Designing a minibinder against a beta-hydroxyacyl-ACP dehydratase

The target, a beta-hydroxyacyl-ACP dehydratase from a Planctomycetaceae bacterium: MRWYWIDRYTEFVRGTRATAVKCVSLAEEHLHDHFMHYPIMPHSLVVEGVAQTGGLLINEYSECREKVVLAKLTKAVFYCEPRPGDVLTYRVQVQYLNASGASITATSHIGEKLHAEFDMMFAYLRDNEFGDKELFTMEDYKHLFFNFHVYDIGTEADGVTPISIPDCFKDPQAS

The starting minibinder: SKPTELIFESTSINGKEYDSSGGSYFPWPFATLESVKQVSEDIYILRKIPRLRDKKTGELKDYDVIVRVRVKRH

Predicted complex (target, then binder):
Amino acid sequence: MRWYWIDRYTEFVRGTRATAVKCVSLAEEHLHDHFMHYPIMPHSLVVEGVAQTGGLLINEYSECREKVVLAKLTKAVFYCEPRPGDVLTYRVQVQYLNASGASITATSHIGEKLHAEFDMMFAYLRDNEFGDKELFTMEDYKHLFFNFHVYDIGTEADGVTPISIPDCFKDPQAS
Amino acid sequence: SKPTELIFESTSINGKEYDSSGGSYFPWPFATLESVKQVSEDIYILRKIPRLRDKKTGELKDYDVIVRVRVKRH
Repeated sequence: MRWYWIDRYTEFVRGTRATAVKCVSLAEEHLHDHFMHYPIMPHSLVVEGVAQTGGLLINEYSECREKVVLAKLTKAVFYCEPRPGDVLTYRVQVQYLNASGASITATSHIGEKLHAEFDMMFAYLRDNEFGDKELFTMEDYKHLFFNFHVYDIGTEADGVTPISIPDCFKDPQAS
Repeated sequence: SKPTELIFESTSINGKEYDSSGGSYFPWPFATLESVKQVSEDIYILRKIPRLRDKKTGELKDYDVIVRVRVKRH
């Protein structure tokens, strides 16, 4: 599953912060035969997972009406290397969110051990060569948020009120 | 034991260079990672080939995304 670099959310506070997990599996080929790719391949996949954790949080805030991209990775520092059997816990915190995009800080932990730290800047793409292109439809995003348990465990920005499902994600066929 | 730092130096999409570090790859995080190639002691090239849908026609088109990454070991 090369596209999913997180397994699910365990905390989701709308527009504010989120926590996701990634289980490191022995079956993942990129961990075994990579002496040429050793430090960069594992670290770059962690960056993918953290970017997905934060990017979907930001996307959800605009109901995926904005095209959100990772514009800049200003900090990515790794203190140890994950091993098969480890669970990586990604914690992201929104620092600001405005009309042009958002910035986050993030960490990765293995249990209580600090694994890595990140600063990321996300931007809204407007008036560019990708204006009428999309990777995912709104229906695809709906399924992603449900599969990652966002609306099962999430809260509003107050951290306590159960998250409401946006009207655009409600299933008209549920009735 | 010693920290490793990743620095995303540049991104190109279909040959057009973007001068921001970190590159523009979200909504690309779900795009296929095609290859990682070491081109020098501390420089890696990541290639991704996102398949994007044209909203108006529904046609699918592949984009070639190249990310240059520098590794700094402390």

All structures and binding changes here are computed predictions, not laboratory observations.

The first design makes three edits in a binder loop: p.Phe26Pro, p.Pro27Leu and p.Thr32Pro. The old residues rest on the target's Leu70, on its Val69 and Leu135, and on its Arg2, respectively. Does this design bind less well than the starting one? No, it is predicted to bind better and becomes the current lead. The binder's Leu27 and Tyr25 gain backbone hydrogen bonds to the target's Leu70 and Ala71, and Pro32 meets the target's Trp3. Unlike proline, leucine has a backbone NH to donate, which may help, though no edit is tested alone.

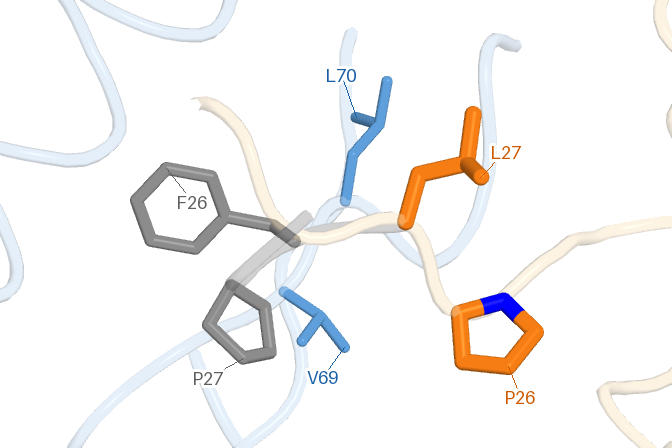
Edits p.Phe26Pro and p.Pro27Leu near target Val69 and Leu70, with the old binder laid onto the new pose, old side chains gray, new ones orange and target residues blue. The close-ups each come from a single predicted structure, whose polar contacts are dashed; the description keeps to bonds found in a majority of the models.

Is a design with p.Tyr18Leu, p.Leu27Phe and p.Pro32Thr an improvement over the current lead? Binder Tyr18 grazes target Glu129 and Phe130, Leu27 holds target Leu70, and Pro32 lies against target Trp3. No, the prediction is a step backward, and the edits are dropped. Phe27 and Thr32 keep those partners, but Leu18 has no steady contact, and the salt bridge from binder Lys16 to target Glu129 disappears. A looser hold around Glu129 may be the cost.

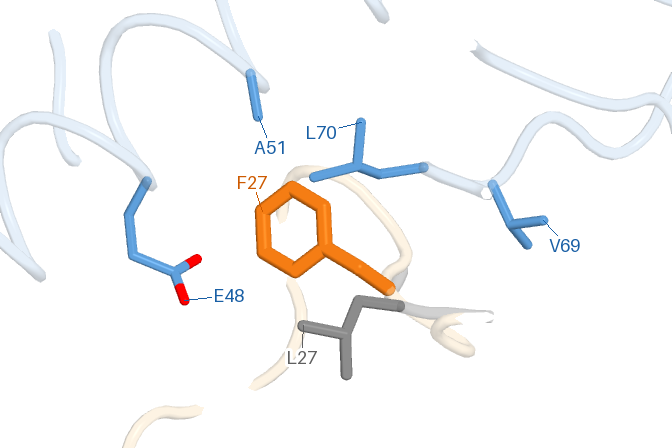
Edit p.Leu27Phe with target Glu48, Ala51, Val69 and Leu70.

Binder Phe8 sits against target Val47 and Leu73, Ser24 skims target Ala71, and Tyr25 bonds to Ala71 backbone to backbone. Do p.Phe8Arg, p.Ser24Ala and p.Tyr25Gln impair binding? No, predicted binding is left about the same, and the current lead stays. Gln25 keeps the backbone bond, Ala24 settles against Ala71, and Arg8 touches target Leu70 and Leu73. Arginine's long hydrocarbon stem may partly stand in for the ring.

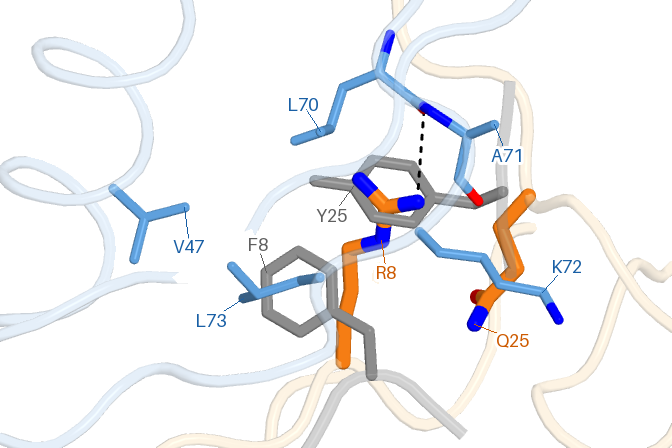
Edits p.Phe8Arg and p.Tyr25Gln with target Val47, Leu70, Ala71, Lys72 and Leu73.

Next come p.Pro3Phe, p.Phe30Ile and p.Glu34Thr. Binder Pro3 touches target Tyr79, Phe30 nestles among target Tyr4, Gln52, Leu56 and Phe136, and Glu34 has no steady partner. Does this design bind less well than the current lead? Yes, less well in the model, so it is set aside. Phe3 adds target Val77, but Ile30 only brushes its surroundings, and binder Trp28 leaves target Val69 and Leu125. Isoleucine is probably too short to fill the ring's place.

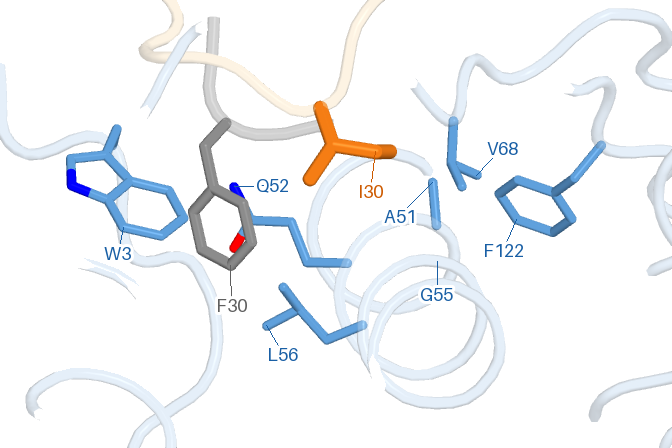
Edit p.Phe30Ile with target Trp3, Ala51, Gln52, Gly55, Leu56, Val68 and Phe122.

Is the combination of p.Leu27Val, p.Trp28Met, p.Arg53Asn and p.Asp54Leu an improvement? Binder Leu27 holds target Leu70, and Trp28 spans target Val69, Leu125, Phe130 and Leu135. Binder Arg53 makes a backbone bond with target Glu134, and Asp54 a salt bridge with target Lys133. No, it is predicted to be a large step backward and is discarded. The model cannot place the binder reliably, so there are no new contacts to read. Removing a broad aromatic anchor and a charge pair together may be too much.

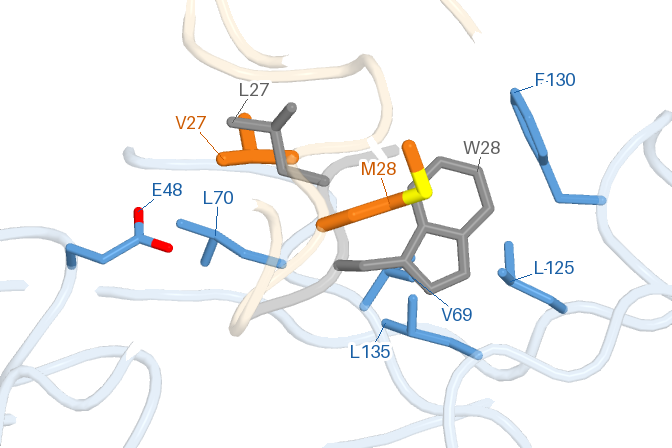
Edits p.Trp28Met and p.Leu27Val with target Glu48, Val69, Leu70, Leu125, Phe130 and Leu135.

Another design combines p.Phe30Met, p.Ala31Glu and p.Leu46Tyr. Binder Phe30 fills its hydrophobic pocket, Ala31 lightly touches target Glu48 and Leu135, and Leu46 grazes target Ser44. Do these edits impair binding? Yes, predicted binding is impaired, and the current lead stands. Tyr46 gains a hydrogen bond to Ser44, but Met30 shifts to target Gly55, Val69 and Phe122, and binder Leu27 loses its backbone bond. Flexible methionine may anchor the loop poorly, and Glu31 brings a like charge near Glu48.

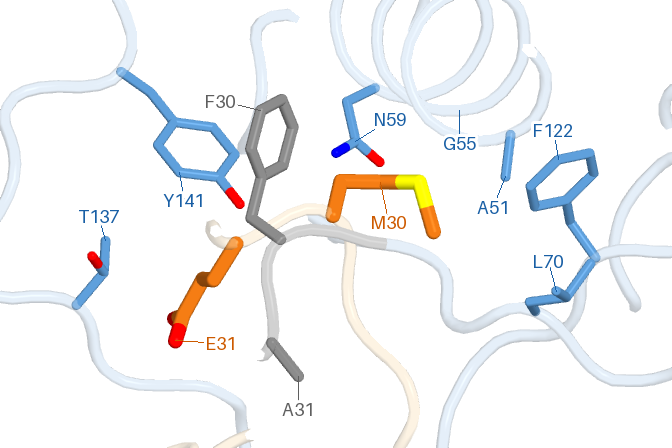
Edits p.Phe30Met and p.Ala31Glu with target Ala51, Gly55, Asn59, Leu70, Phe122, Thr137 and Tyr141.

Binder Glu5 skims target Ala76 and Val77, while Lys48 forms a salt bridge with target Glu48. With p.Glu5Ala and p.Lys48Arg, does the design bind less well? Yes, it is computed to bind less well and is not kept. Arg48 preserves the bridge and Ala5 skims the same residues, so these contacts do not explain the result. Elsewhere, binder Pro29 loses packing against target Gln52, and Phe30 against target Tyr4.

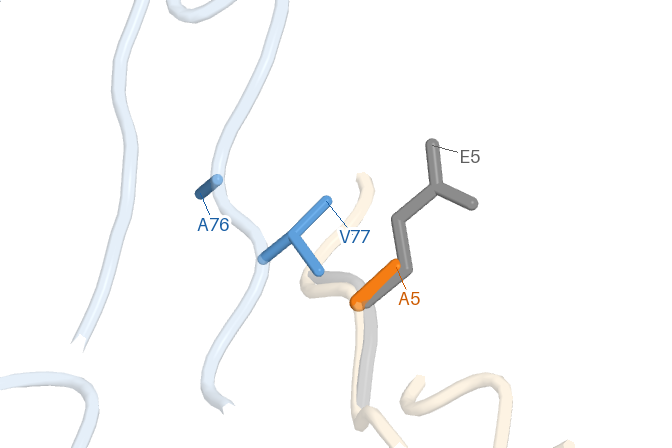
Edit p.Glu5Ala with target Ala76 and Val77.

Do p.Pro26Gly, p.Pro32Phe, p.Lys37Arg and p.Leu52Gly improve on the current lead? Binder Pro26 brushes target Val69 and Leu70, Pro32 rests on target Trp3, Lys37 has no steady partner, and Leu52 lies against target Lys133 and Leu135. No, predicted binding is far worse, and the edits are abandoned. No trustworthy complex emerges. Losing two prolines and adding two glycines may loosen the binder, while glycine at 52 offers no side chain to pack.

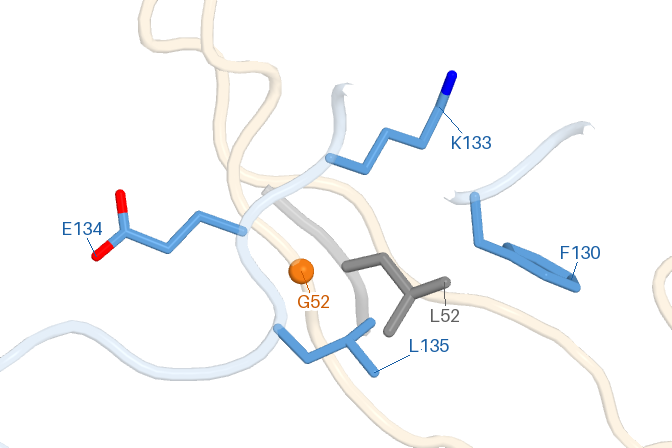
Edit p.Leu52Gly with target Phe130, Lys133, Glu134 and Leu135.

Now consider p.Phe8His, p.Tyr25Arg and p.Leu52Gln. These replace binder residues that touch, in order, target Val47 and Leu73, the Ala71 backbone, and Lys133 and Leu135. Do they impair binding? Yes, the model finds binding impaired, and the current lead is unchanged. The binder shifts, His8 hardly reaches Leu73, and positions 25 and 27 lose their backbone bonds. Gln52 gains a hydrogen bond to the Leu135 backbone, but this apparently cannot offset a weaker fit on largely nonpolar surfaces.

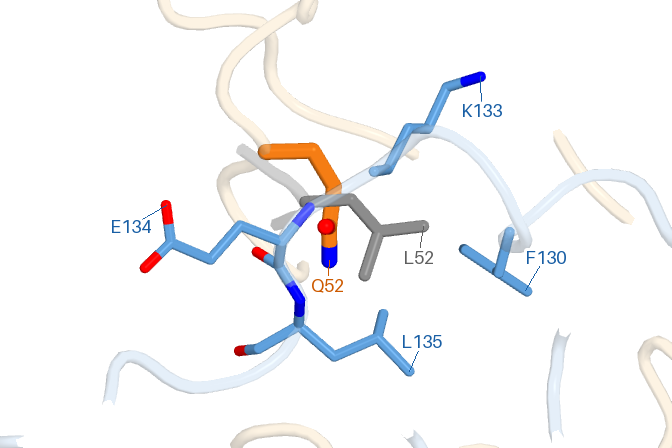
Edit p.Leu52Gln with target Phe130, Lys133, Glu134 and Leu135.

Binder Pro3 touches target Tyr79, and Thr4 meets target His43 and the Phe78 backbone. Binder Ser24 has only a glancing contact with target Ala71, as does Pro26 with Val69 and Leu70. Does a design with p.Pro3Tyr, p.Thr4Ile, p.Ser24Asn and p.Pro26Phe bind less well? No, it is predicted to bind better and becomes the current lead. Tyr3 covers target Val77 as well as Tyr79, while Ile4 and Asn24 keep the old contacts. Phe26, the starting residue restored, now reaches target Asn128 and Phe130. The added aromatic packing plausibly helps, though no single edit can be credited.

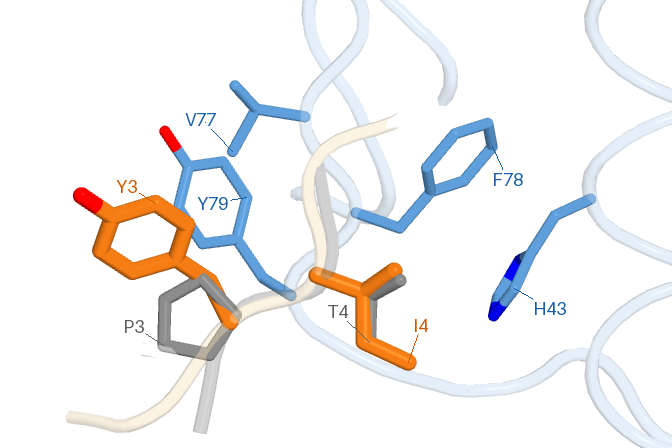
Edits p.Thr4Ile and p.Pro3Tyr with target His43, Val77, Phe78 and Tyr79.

Is a design with p.Tyr3Met, p.Ile13Phe, p.Tyr25Phe and p.Pro29Ser an improvement? In order, the old binder residues contact target Val77 and Tyr79, Phe130, Ala71 and Lys72, and Ala51 and Gln52. No, it is a predicted step backward and is dropped. Met3 and Phe13 keep their partners, but Phe25 moves to target Val69 without its backbone bond, and Ser29 keeps only a hydrogen bond to Gln52. The binder shifts, and its Lys16 and Tyr18 release target Glu129. Proline's rigidity may have helped hold the loop in place.

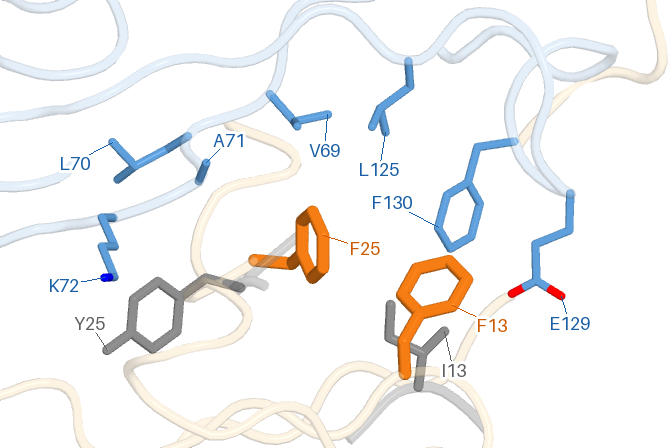
Edits p.Tyr25Phe and p.Ile13Phe with target Val69, Leu70, Ala71, Lys72, Leu125, Glu129 and Phe130.

In the current lead, binder Tyr18 hydrogen-bonds to target Glu129, Ala31 grazes target Leu135, and Lys37 has no steady contact. Do p.Tyr18Met, p.Ala31Gly and p.Lys37Phe impair binding? Yes, severely in the prediction, so none is kept. Met18 merely brushes target Phe130, Gly31 skims target Trp3, and Phe37 finds no partner. The binder's Lys16 salt bridge and Tyr25 backbone bond both go. Like leucine earlier, methionine lacks a hydroxyl to offer Glu129, and glycine may also slacken the loop.

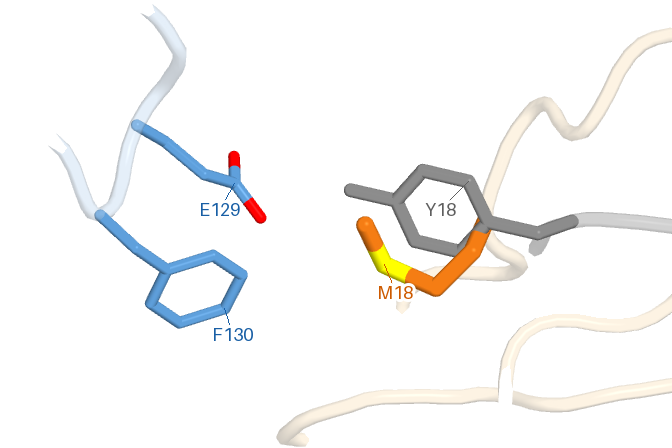
Edit p.Tyr18Met with target Glu129 and Phe130.

The edits p.Phe30Trp and p.Leu52Phe enlarge two binder side chains. Phe30 sits among target Tyr4, Gln52, Leu56, Phe136 and Phe148, and Leu52 against target Lys133 and Leu135. Does this design bind less well? Yes, it is expected to bind less well, and the current lead remains. Trp30 bonds to the backbone of target Trp3, and Phe52 adds target Phe130 and Glu134. However, binder Tyr25 loses target Ala71, and Phe26 loses target Asn128. The extra bulk may push the loop out of position.

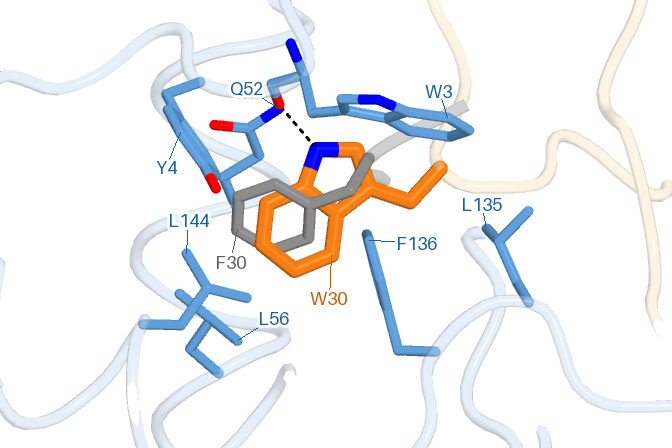
Edit p.Phe30Trp with target Trp3, Tyr4, Gln52, Leu56, Leu135, Phe136 and Leu144.

Are p.Glu34Lys, p.Arg51Phe and p.Leu52His an improvement? Binder Glu34 has no steady partner, Arg51 skims target Glu134 and Leu135, and Leu52 rests against target Lys133 and Leu135. No, the computed result is a large step backward, and they are discarded. Lys34 and Phe51 make only faint contacts, and His52 trades Lys133 for Glu134. Binder Phe26, Trp28 and Phe30 each lose a partner. Disturbance of that loop may contribute, but the contacts do not clearly explain so large a drop.

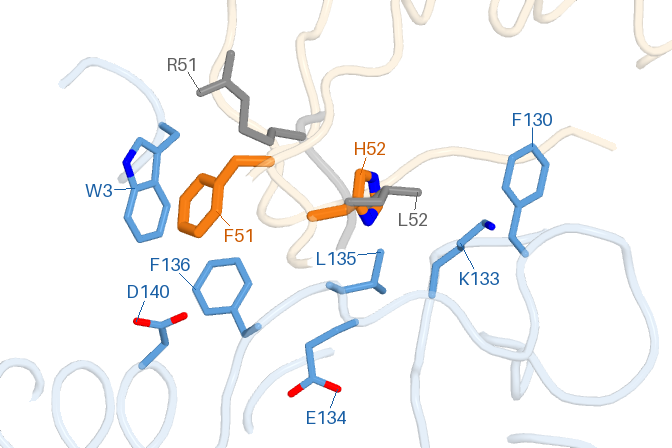
Edits p.Leu52His and p.Arg51Phe with target Trp3, Phe130, Lys133, Glu134, Leu135, Phe136 and Asp140.

Binder Tyr25 lies against target Ala71 and Lys72, bonded to the Ala71 backbone, while Val36 just reaches target Ser44. Do p.Tyr25Leu and p.Val36Leu impair binding? No, they improve predicted binding, and this design becomes the current lead. Leu25 keeps the old contacts and adds target Leu70, Leu36 settles against target Pro42 and Ser44, and binder Ser21 gains a hydrogen bond to Lys72. Leucine seems to fit the target strand more snugly at 25 and to supply extra reach at 36, though their shares cannot be separated.

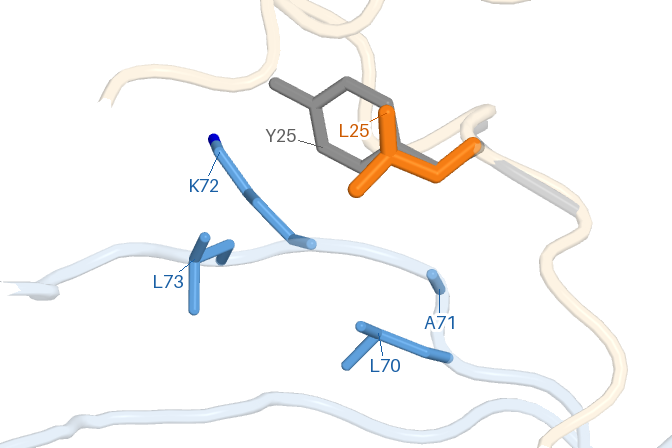
Edit p.Tyr25Leu with target Leu70, Ala71, Lys72 and Leu73.

This design is the best overall and is predicted to bind far better than the start, with a confidently modelled interface. It carries p.Pro3Tyr, p.Thr4Ile, p.Ser24Asn, p.Tyr25Leu, p.Pro27Leu, p.Thr32Pro and p.Val36Leu.

Its sequence: SKYIELIFESTSINGKEYDSSGGNLFLWPFAPLESLKQVSEDIYILRKIPRLRDKKTGELKDYDVIVRVRVKRH

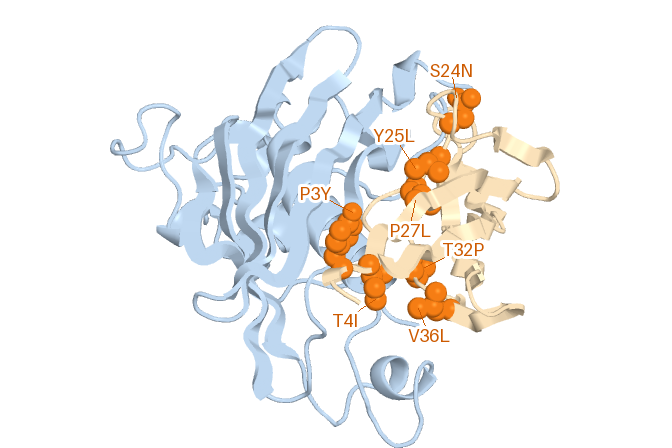
The whole final complex, with the target pale blue, the binder pale orange and side chains that differ from the start as orange spheres.

So what does this target want? The predictions favor backbone pairing, from binder positions 4 and 6 to target Phe78 and Ala76, from 24 through 27 to Ala71 and Leu70, and from 53 and 55 to Glu134 and Asp132. Around these bonds they favor hydrophobic side chains of matching size: leucine at binder positions 25, 27, 36 and 52, aromatic rings at 3 and 26, tryptophan at 28 across target Val69, Leu125, Phe130 and Leu135, and phenylalanine at 30 beside target Leu56 and Phe136. The favored polar contacts join binder Lys16 and Tyr18 to target Glu129, binder Lys48 to target Glu48, and binder Asp54 to target Lys133.

The predictions argue against replacing the binder's Phe30, Leu52 or Tyr18, adding glycine to its central loop, or giving up the hold on target Glu129. Since the edits always come in groups, these are patterns across designs, and no one substitution is proven responsible.